# Improving a Nanobody Against a Truncated Hemoglobin, Round by Round

The target is a group 1 truncated hemoglobin from Alphaproteobacteria, a member of a family of small heme-binding proteins; the chain shown may be one domain of it. The binder is a nanobody, a single antibody domain that usually meets its target through three loops, CDR1, CDR2 and CDR3. Residues in both chains are numbered sequentially.

Target sequence: MTKWFSLCAVIIALGFSTPGQAETLYDKIGGQAAITQVVTRTLDLSLQDPRIKHTFARSKMDRLAKHISDQVCQLTGGPCIYTGVTMKKAHVGLELTTLHFNALVENLQQAMREANIPTATQNKLLALLAPMHRDVVEK

Starting nanobody: QVQLQESGGGLVQPGGSLRLSCAASGFTFSSYDMRWYRQAPGEEREFVAFINSRGNSTNYADSVKGRFTISRDNGKNTLYLQMNSLKPEDTAVYFCVATSPSFDNSWGQGTQVTVSS

Structure prediction before any mutation:
């Protein structure tokens, strides 16, 4: 009798998370440290990539890495706020093509593989970034 | 154009509760991730809570975990913050922040919360 009431009380107290307690993609990636590692490596690969390296010719790479890291942190539900200009304004006049965008995505995928990020987590991040194609690529 | 209006702030004693609301208009609310930030006098703005556009994923600053609950009603275009077990350290202006799918952030004007004995 008393053991049953104690188990019921413990089960109620321990048994259920609220709907608002689900893990974010930010946490699944590994937080700020993992995001910084992936962004930095993506940019390093892109500076060596003949398809897109020229698109960074006028970029301050440490500032760019900071801004991209803040974007990924924000987009994935982390505590950061991106403080740069809109994606459209940031990329106006660069004459970026779908080929440039796809090359950057390939380098991002390579960086995530090197960081041992699970494929399901990689795909979720790529899905969050896909809408930026409209703001980044000039027609 | 994005419009955000916070309400529900006020004076409360330590251990008390408040519920903040943020009424949203001028955009498709259900497409935006939402956040609460706060700023105490002389301090930088501080992250409080995050909720994704569908309402099924959240994050909290360590200082508020277990006391604050973020929620949204996409049918009413309203974001909420339930604040329980309030402490003097929670005294701040609280801001609603909307993030578009293109990463544009829009800020409300803020609502004052004062926790004082």
């Amino acid at each position: 009798m008393t053991k049953w009431f104690s188990l019921c009380a413990v089960i109620i107290a321990l048994g259920f998370s609220t709907p608002g307690q689900a893990e974010t993609l930010y946490d699944k990636i590994g937080g700020q440290a993992a995001i910084t590692q992936v962004v930095t490596r993506t940019l390093d690969l892109s500076l060596q990539d003949p398809r897109i390296k020229h698109t960074f010719a006028r970029s301050k790479m440490d500032r760019l890495a900071k801004h991209i890291s803040d974007q990924v942190c924000q987009l994935t539900g982390g505590p950061c706020i991106y403080t740069g200009v809109t994606m459209k304004k940031a990329h106006v006049g660069l004459e970026l093509t779908t080929l440039h965008f796809n090359a950057l995505v390939e380098n991002l995928q390579q960086a995530m593989r090197e960081a041992n990020i699970p494929t399901a987590t990689q795909n979720k991040l790529l899905a969050l970034l896909a809408p930026m194609h409209r703001d980044v690529v000039e027609k | 154009q994005v419009q955000l209006q916070e309400s529900g702030g006020g004076l409360v004693q330590p251990g008390g509760s408040l519920r903040l609301s943020c009424a949203a208009s001028g955009f498709t609310f259900s497409s935006y991730d939402m956040r609460w930030y706060r700023q105490a006098p002389g301090e930088e703005r501080e992250f409080v809570a995050f909720i994704n556009s569908r309402g099924n994923s959240t994050n909290y600053a360590d200082s508020v975990k277990g006391r604050f609950t973020i929620s949204r009603d996409n049918g009413k275009n309203t974001l909420y913050l339930q604040m329980n077990s309030l402490k003097p350290e929670d005294t701040a202006v609280y801001f609603c922040v909307a993030t578009s799918p293109s990463f544009d952030n829009s800020w409300g004007q803020g609502t004052q919360v004062t926790v004082s004995s």

The model finds no dependable placement for this starting design on the target, so at the outset no binder residue can be assigned a contact. Structures and outcomes alike are computed, not measured: each binding effect is a prediction, obtained by scoring interfaces that a model generated. Whether any of these designs really binds is unknown. Each round applies one or more changes to the baseline, the best design so far.

## Round 1: F103D/N105L

Both changes fall in CDR3: F103 becomes an aspartate and N105 a leucine. Together they are predicted to impair binding, and the baseline stays as it is. F103D swaps a large aromatic side chain for a small, negatively charged one, while N105L swaps a polar side chain for a greasy one. Neither the old nor the new design has a trustworthy placement, so there are no contacts to explain the result.

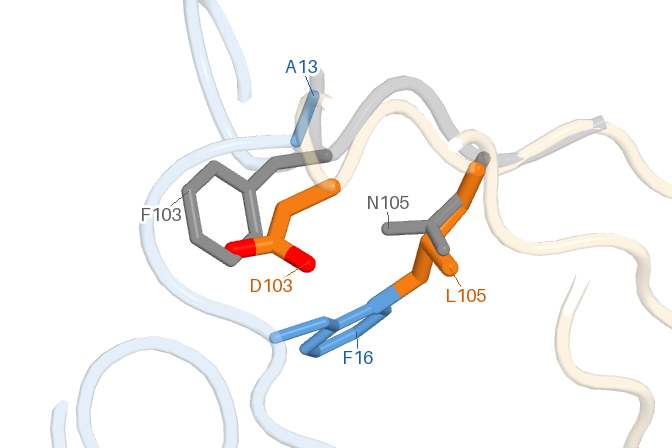
Close-up of F103D and N105L, with the old side chains in gray, the new ones in orange and target residues A13 and F16 in blue; the old binder is laid onto the new pose. Throughout, dashed lines are the polar contacts of just the one model drawn; the text goes by what most predictions agree on, which may be fewer bonds.

## Round 2: T99H/S102N/F103Y/N105G

Four CDR3 changes arrive together: T99 to histidine, S102 to asparagine, F103 to tyrosine and N105 to glycine. The set is inferior by the score, so none is kept. F103Y is the mildest in shape, adding only a hydroxyl to the ring, whereas N105G removes a side chain entirely. The placement remains unsettled before and after, and the loss can't be traced to any one of the four.

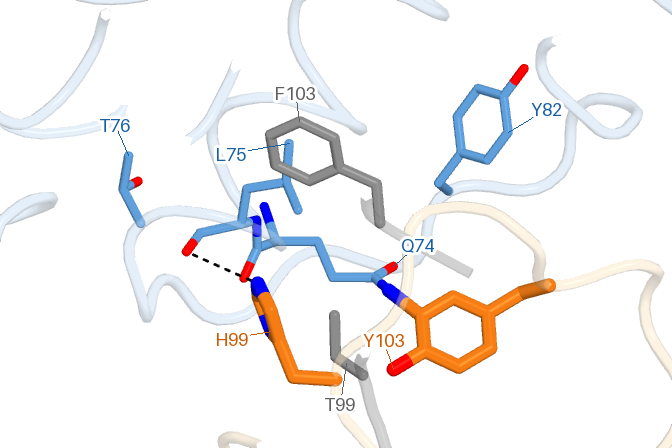
Close-up of F103Y and T99H beside target residues Q74, L75, T76 and Y82, with the old binder laid onto the new pose.

## Round 3: D33G

One change in CDR1 replaces D33 with glycine, removing a negatively charged side chain. By the score the variant is far superior, and it becomes the baseline. The model now places the nanobody on the target with some confidence, yet G33 itself has no steady contact there. The benefit may therefore be indirect, perhaps through the loop's shape or the lost charge, but the contacts don't settle which.

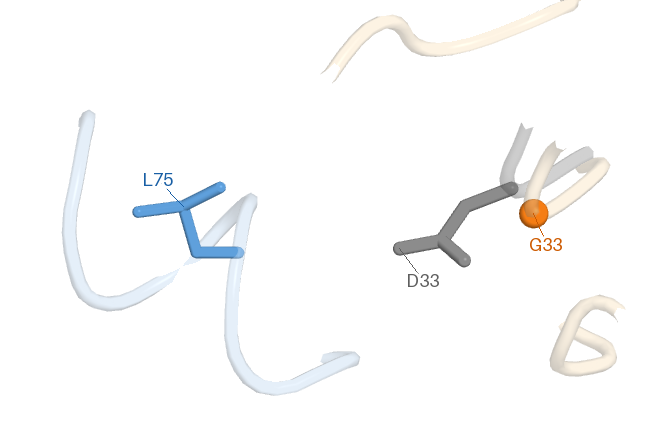
Close-up of D33G, with target residue L75 drawn.

## Round 4: R35P/N59Y/P101T/N105Y

This round changes R35 at the end of CDR1 to proline, N59 in CDR2 to tyrosine, and P101 and N105 in CDR3 to threonine and tyrosine. Binding is predicted to be impaired severely, and the baseline stands. There, the binder's R35 hydrogen-bonds to the backbone of target Q74 and G78 and packs against Q74 and I81. N59 bonds to the backbone of G77, N105 bonds to Q74, and P101 only grazes L75. With all four changed, the placement is lost. Proline's side chain can't form hydrogen bonds, which probably contributes, but the four effects can't be separated.

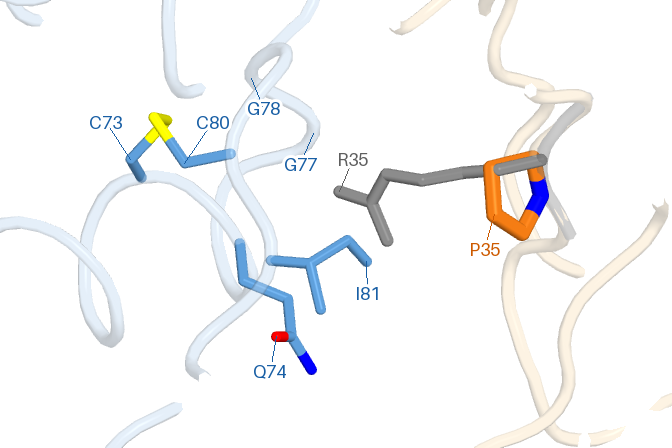
Close-up of R35P, laid onto the earlier design's pose, with target residues C73, Q74, G77, G78, C80 and I81.

## Round 5: S102D/F103S

Two neighbors in CDR3 change: S102 to aspartate and F103 to serine. The pair is far inferior by the score and is not kept. In the baseline, the binder's F103 packs among target residues Q71, Q74, L75, Y82, M87 and M132, while S102 makes only slight contact with M87 and D135. The variant has no reliable placement. Serine is much smaller than phenylalanine and offers little greasy surface to this pocket, a likely part of the loss, though S102D may share the blame.

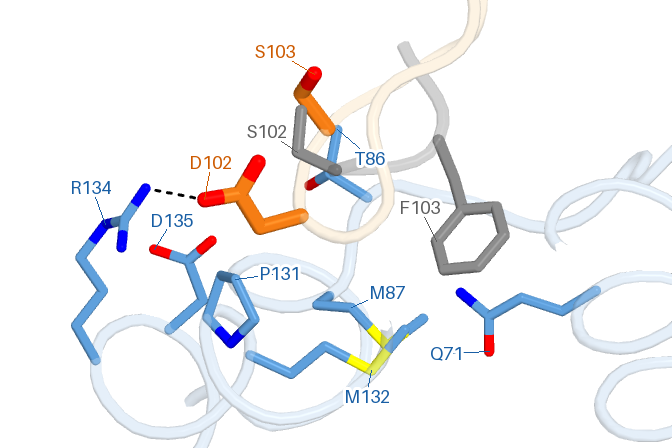
Close-up of F103S and S102D near target residues Q71, T86, M87, P131, M132, R134 and D135.

## Round 6: N56W/S57K/V97T/F103Y

In CDR2, N56 becomes tryptophan and S57 lysine; in CDR3, V97 becomes threonine and F103 tyrosine. The combination is predicted to impair binding by a wide margin, so the baseline holds. Before the change, the binder's S57 hydrogen-bonds to the backbone of target A22, N56 lightly meets G20 and A22, V97 skims I81, and F103 fills its place among Q71, Q74, L75, Y82, M87 and M132. None of these contacts can be confirmed afterward. Tyrosine's added hydroxyl may suit such greasy surroundings poorly, but no single change can be held responsible.

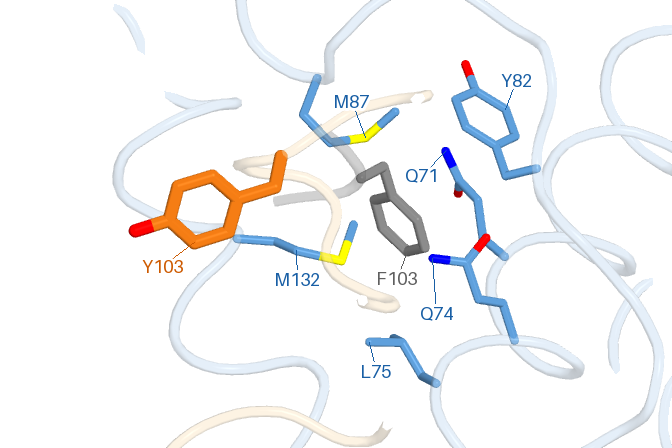
Close-up of F103Y, laid onto the earlier design's pose, with target residues Q71, Q74, L75, Y82, M87 and M132.

## Round 7: G55N

A single CDR2 change turns G55 into asparagine. It is far inferior by the score, and the glycine stays. In the baseline, the binder's G55 has only a passing contact with target G20, so little direct contact is at stake, yet the variant loses its dependable placement. Glycine has no side chain and gives a loop unusual freedom; asparagine is bulkier and may not allow the same loop shape.

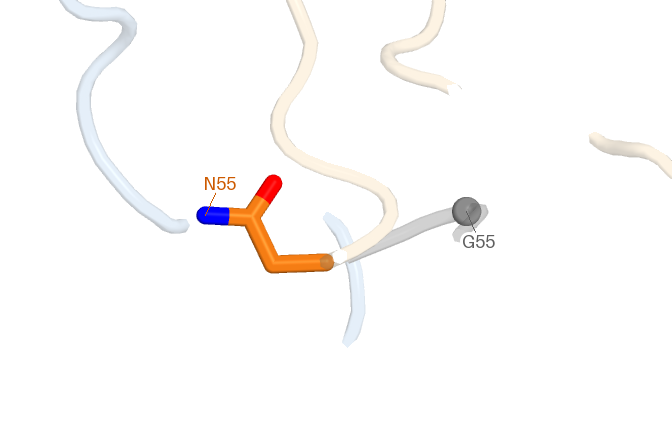
Close-up of G55N, laid onto the earlier design's pose; no target residue is close enough to be drawn.

## Round 8: P101I

Here P101 in CDR3 becomes isoleucine, again on its own. Predicted binding falls sharply, and the baseline is unchanged. The binder's P101 lightly touches target L75, and with isoleucine the model no longer settles on a placement. Both side chains are greasy, so polarity offers no obvious reason, and so slight a contact doesn't explain so large a loss.

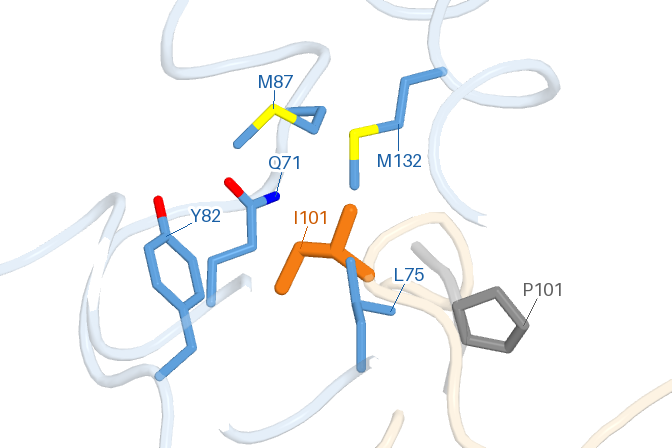
Close-up of P101I, with target residues Q71, L75, Y82, M87 and M132.

## Round 9: V97L

V97, at the start of CDR3, becomes leucine, a slightly larger side chain of the same greasy kind. By the score the variant is far inferior, and valine is retained. The binder's V97 just reaches target I81, and the leucine version has no firm placement. The old contact is too small to account for the drop, so the cause remains open.

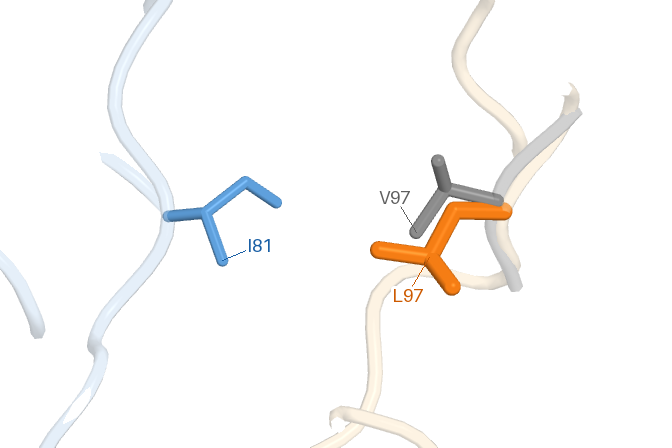
Close-up of V97L, laid onto the earlier design's pose, with target residue I81.

## Round 10: N59H/P101K

Two positions seen before change again: N59 in CDR2 becomes histidine, and P101 in CDR3 becomes lysine. Together they are predicted to improve binding, and both are carried into the new baseline. The binder's N59 had hydrogen-bonded to the backbone of target G77; H59 instead packs on Y26 and hydrogen-bonds to D27. K101 packs on L75, where P101 made only faint contact. Histidine is both aromatic and polar, which plausibly suits a tyrosine beside an aspartate. How much each change contributes is unknown.

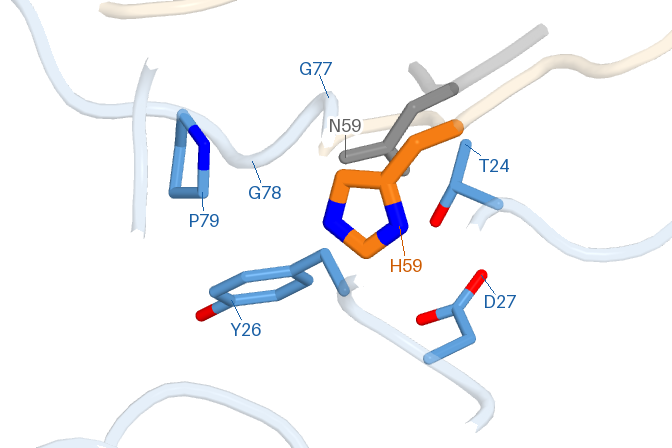
Close-up of N59H, with target residues T24, Y26, D27, G77, G78 and P79.

## Round 11: Y32R/G33D/N56D/D104E

In CDR1, Y32 becomes arginine and G33 returns to the original aspartate; in CDR2, N56 becomes aspartate; in CDR3, D104 becomes glutamate. The set is superior by the score, and all four enter the baseline. The contacts say little about why. Binder positions 32, 33 and 104 have no steady target contact before or after, and position 56 keeps its backbone-to-backbone hydrogen bond with target A22. The backbone of G55 even loses a bond to Q21. D33 is evidently tolerated in this company, despite the gain seen when it was removed alone.

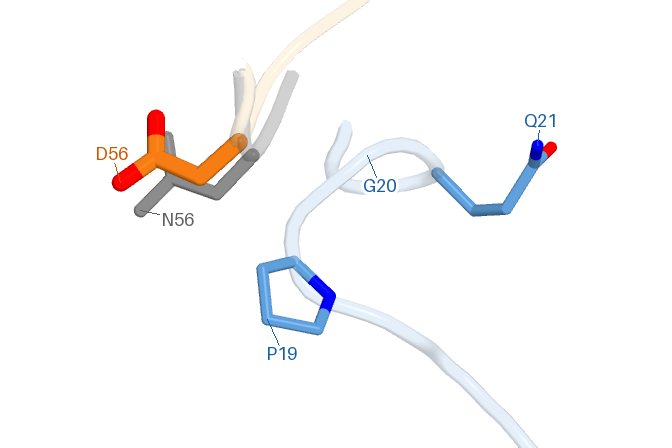
Close-up of N56D, with target residues P19, G20 and Q21.

## Round 12: F50L/D56R/T99S/F103L

CDR2 changes at F50, to leucine, and at D56, to arginine; CDR3 changes at T99, to serine, and at F103, to leucine. Binding is predicted to be far weaker, and the baseline remains. L50 keeps its packing on target G77 but loses T24, and L103 keeps most of its neighbors but loses M87. R56 gives up the backbone bond with A22 for light touches, and S99 holds Q74 more loosely than T99 did. Elsewhere, the binder's H59 loses its bond to D27 and K101 its packing on L75, while E104 gains T86 and W107 gains I81. Leucine lacks phenylalanine's broad aromatic ring, which may explain some of the lost packing, but the changes are not separated.

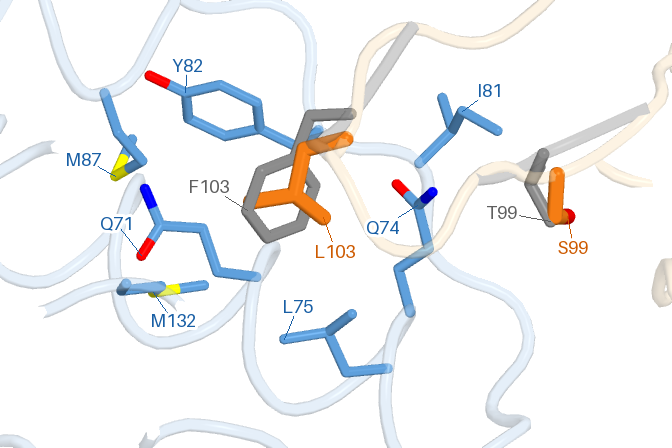
Close-up of F103L and T99S, with target residues Q71, Q74, L75, I81, Y82, M87 and M132.

## Round 13: R35S/F50Q

R35 in CDR1 becomes serine, and F50 in CDR2 becomes glutamine. This pair is far inferior by the score, so neither is adopted. The binder's R35 had bonded to the backbone of target Q74 and G78 and packed on I81; S35 has no steady contact. Q50 gains a hydrogen bond to the backbone of G77 but gives up the packing on T24 and G77. The framework residue Y37 also loses its bond to the backbone of P79. New packing by D56 on A22, and by V97 and T99 on I81, doesn't make up for this. Serine is probably too short to replace arginine's reach, although F50Q may matter as well.

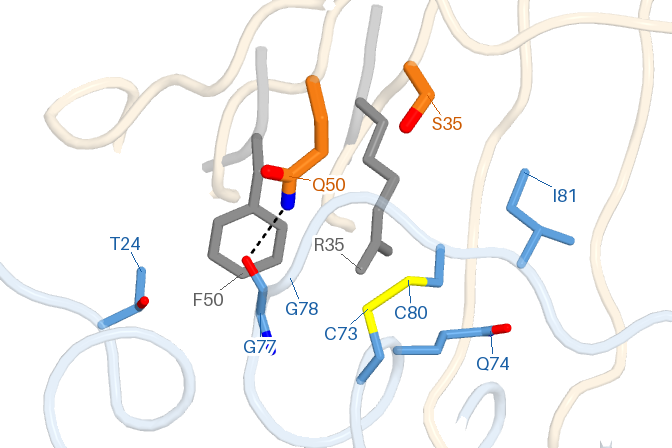
Close-up of R35S and F50Q, with target residues T24, C73, Q74, G77, G78, C80 and I81.

## Round 14: R35L/S57D/T99S/S100T

This round sets leucine at R35 in CDR1, aspartate at S57 in CDR2, and serine and threonine at T99 and S100 in CDR3. The combination is predicted to impair binding, and the baseline stays. L35 still packs on target I81 but loses the bonds to the backbone of Q74 and G78, as expected of a side chain with no polar group. D57 loses its contacts with A22. S99 now hydrogen-bonds to Q74, and the backbone of T100 keeps the bond to Q74 that S100 made. The whole pose also shifts: F50 moves from T24 and G77 to G78 and P79, H59 gains P79, and Y37 loses its bond to P79. No single change can be blamed.

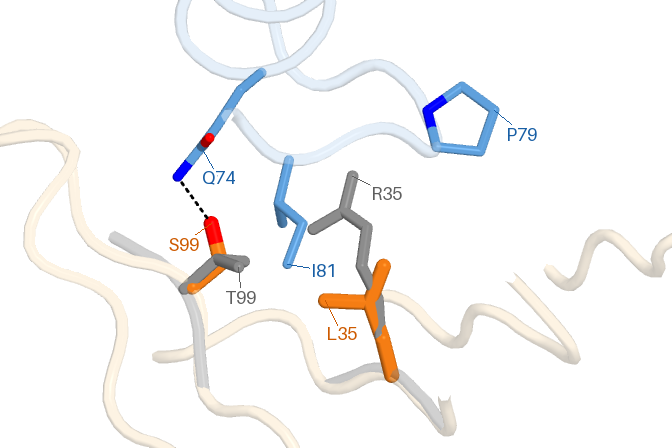
Close-up of R35L and T99S, with target residues Q74, P79 and I81; the old binder is laid onto the new pose.

## Round 15: R54K

R54 in CDR2 becomes lysine, which keeps the positive charge. The score barely distinguishes the two designs, so the baseline is kept. Neither side chain has a steady contact with the target, which fits the neutral result.

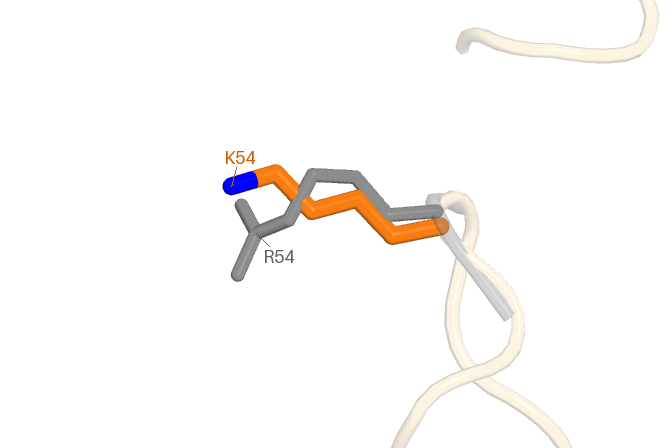
Close-up of R54K; no target residue is close enough to be drawn.

## Round 16: S31L/R54K

The same R54K change returns, joined by S31L in CDR1, which puts a greasy side chain in place of a small polar one. Predicted binding is again about level with the baseline, which is not replaced. Neither position steadily touches the target in either version, so there is little at the interface for these changes to alter.

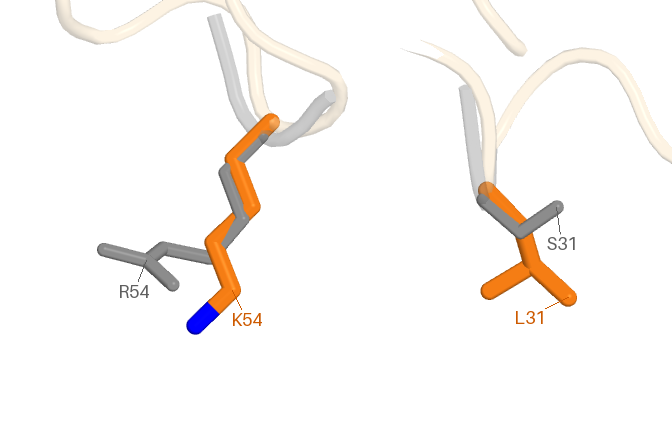
Close-up of S31L and R54K; no target residue is close enough to be drawn.

## The best design

The design that emerges from round 11 remains the best. It differs from the start by Y32R, N56D, N59H, P101K and D104E, with D33 back in place. It is far superior to the start by the score, and its modelled interface carries moderate confidence.

Final nanobody: QVQLQESGGGLVQPGGSLRLSCAASGFTFSSRDMRWYRQAPGEEREFVAFINSRGDSTHYADSVKGRFTISRDNGKNTLYLQMNSLKPEDTAVYFCVATSKSFENSWGQGTQVTVSS

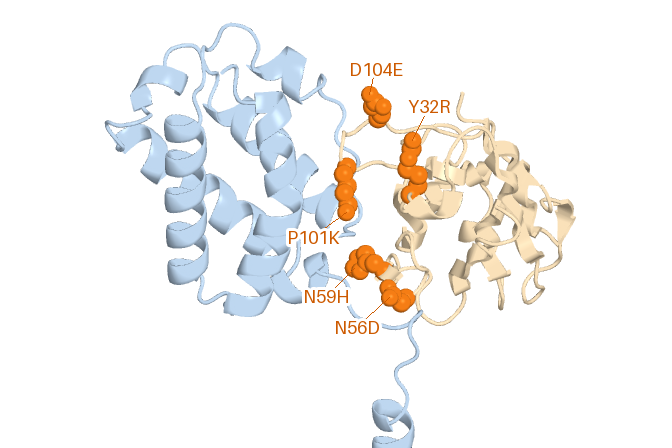
The whole final complex, with the target in pale blue, the binder in pale orange and the side chains that differ from the start as orange spheres.

## What this target wants from a binder

The modelled site combines the target's stretch from Q71 to Y82 with the segment from G20 to D27, plus M87 and M132. Much of it is greasy surface bordered by exposed backbone, and the predictions favor a binder that serves both.

At binder position 103, they favor phenylalanine, packed among L75, Y82, M87, M132 and their neighbors. Aspartate, serine, tyrosine and leucine all appear in losing sets, though never alone. At position 35, they favor arginine, which is long enough and polar enough to bond to the backbone of Q74 and G78; proline, serine and leucine each come with a loss, again always in company. F50 follows the same pattern, with leucine and glutamine both in losing sets.

Small polar residues look suitable at 57, beside A22, and at 99, beside Q74. N105, which bonds to Q74 and to the backbone of Y82, is also best left alone on present evidence. At 59 and 101, histidine and lysine are favored as a pair, reaching Y26, D27 and L75. At 56, aspartate belongs to a winning set, while tryptophan and arginine belong to losing ones.

The clearest warnings come from changes tested alone: G55N, P101I and V97L are each predicted to be very costly, even though the original residues touch the target only lightly. Light contact is no license to substitute. Positions 31 and 54, by contrast, look tolerant of the changes tried. Position 33 stays ambiguous, since glycine helps greatly alone, yet aspartate returns within a set that improves further.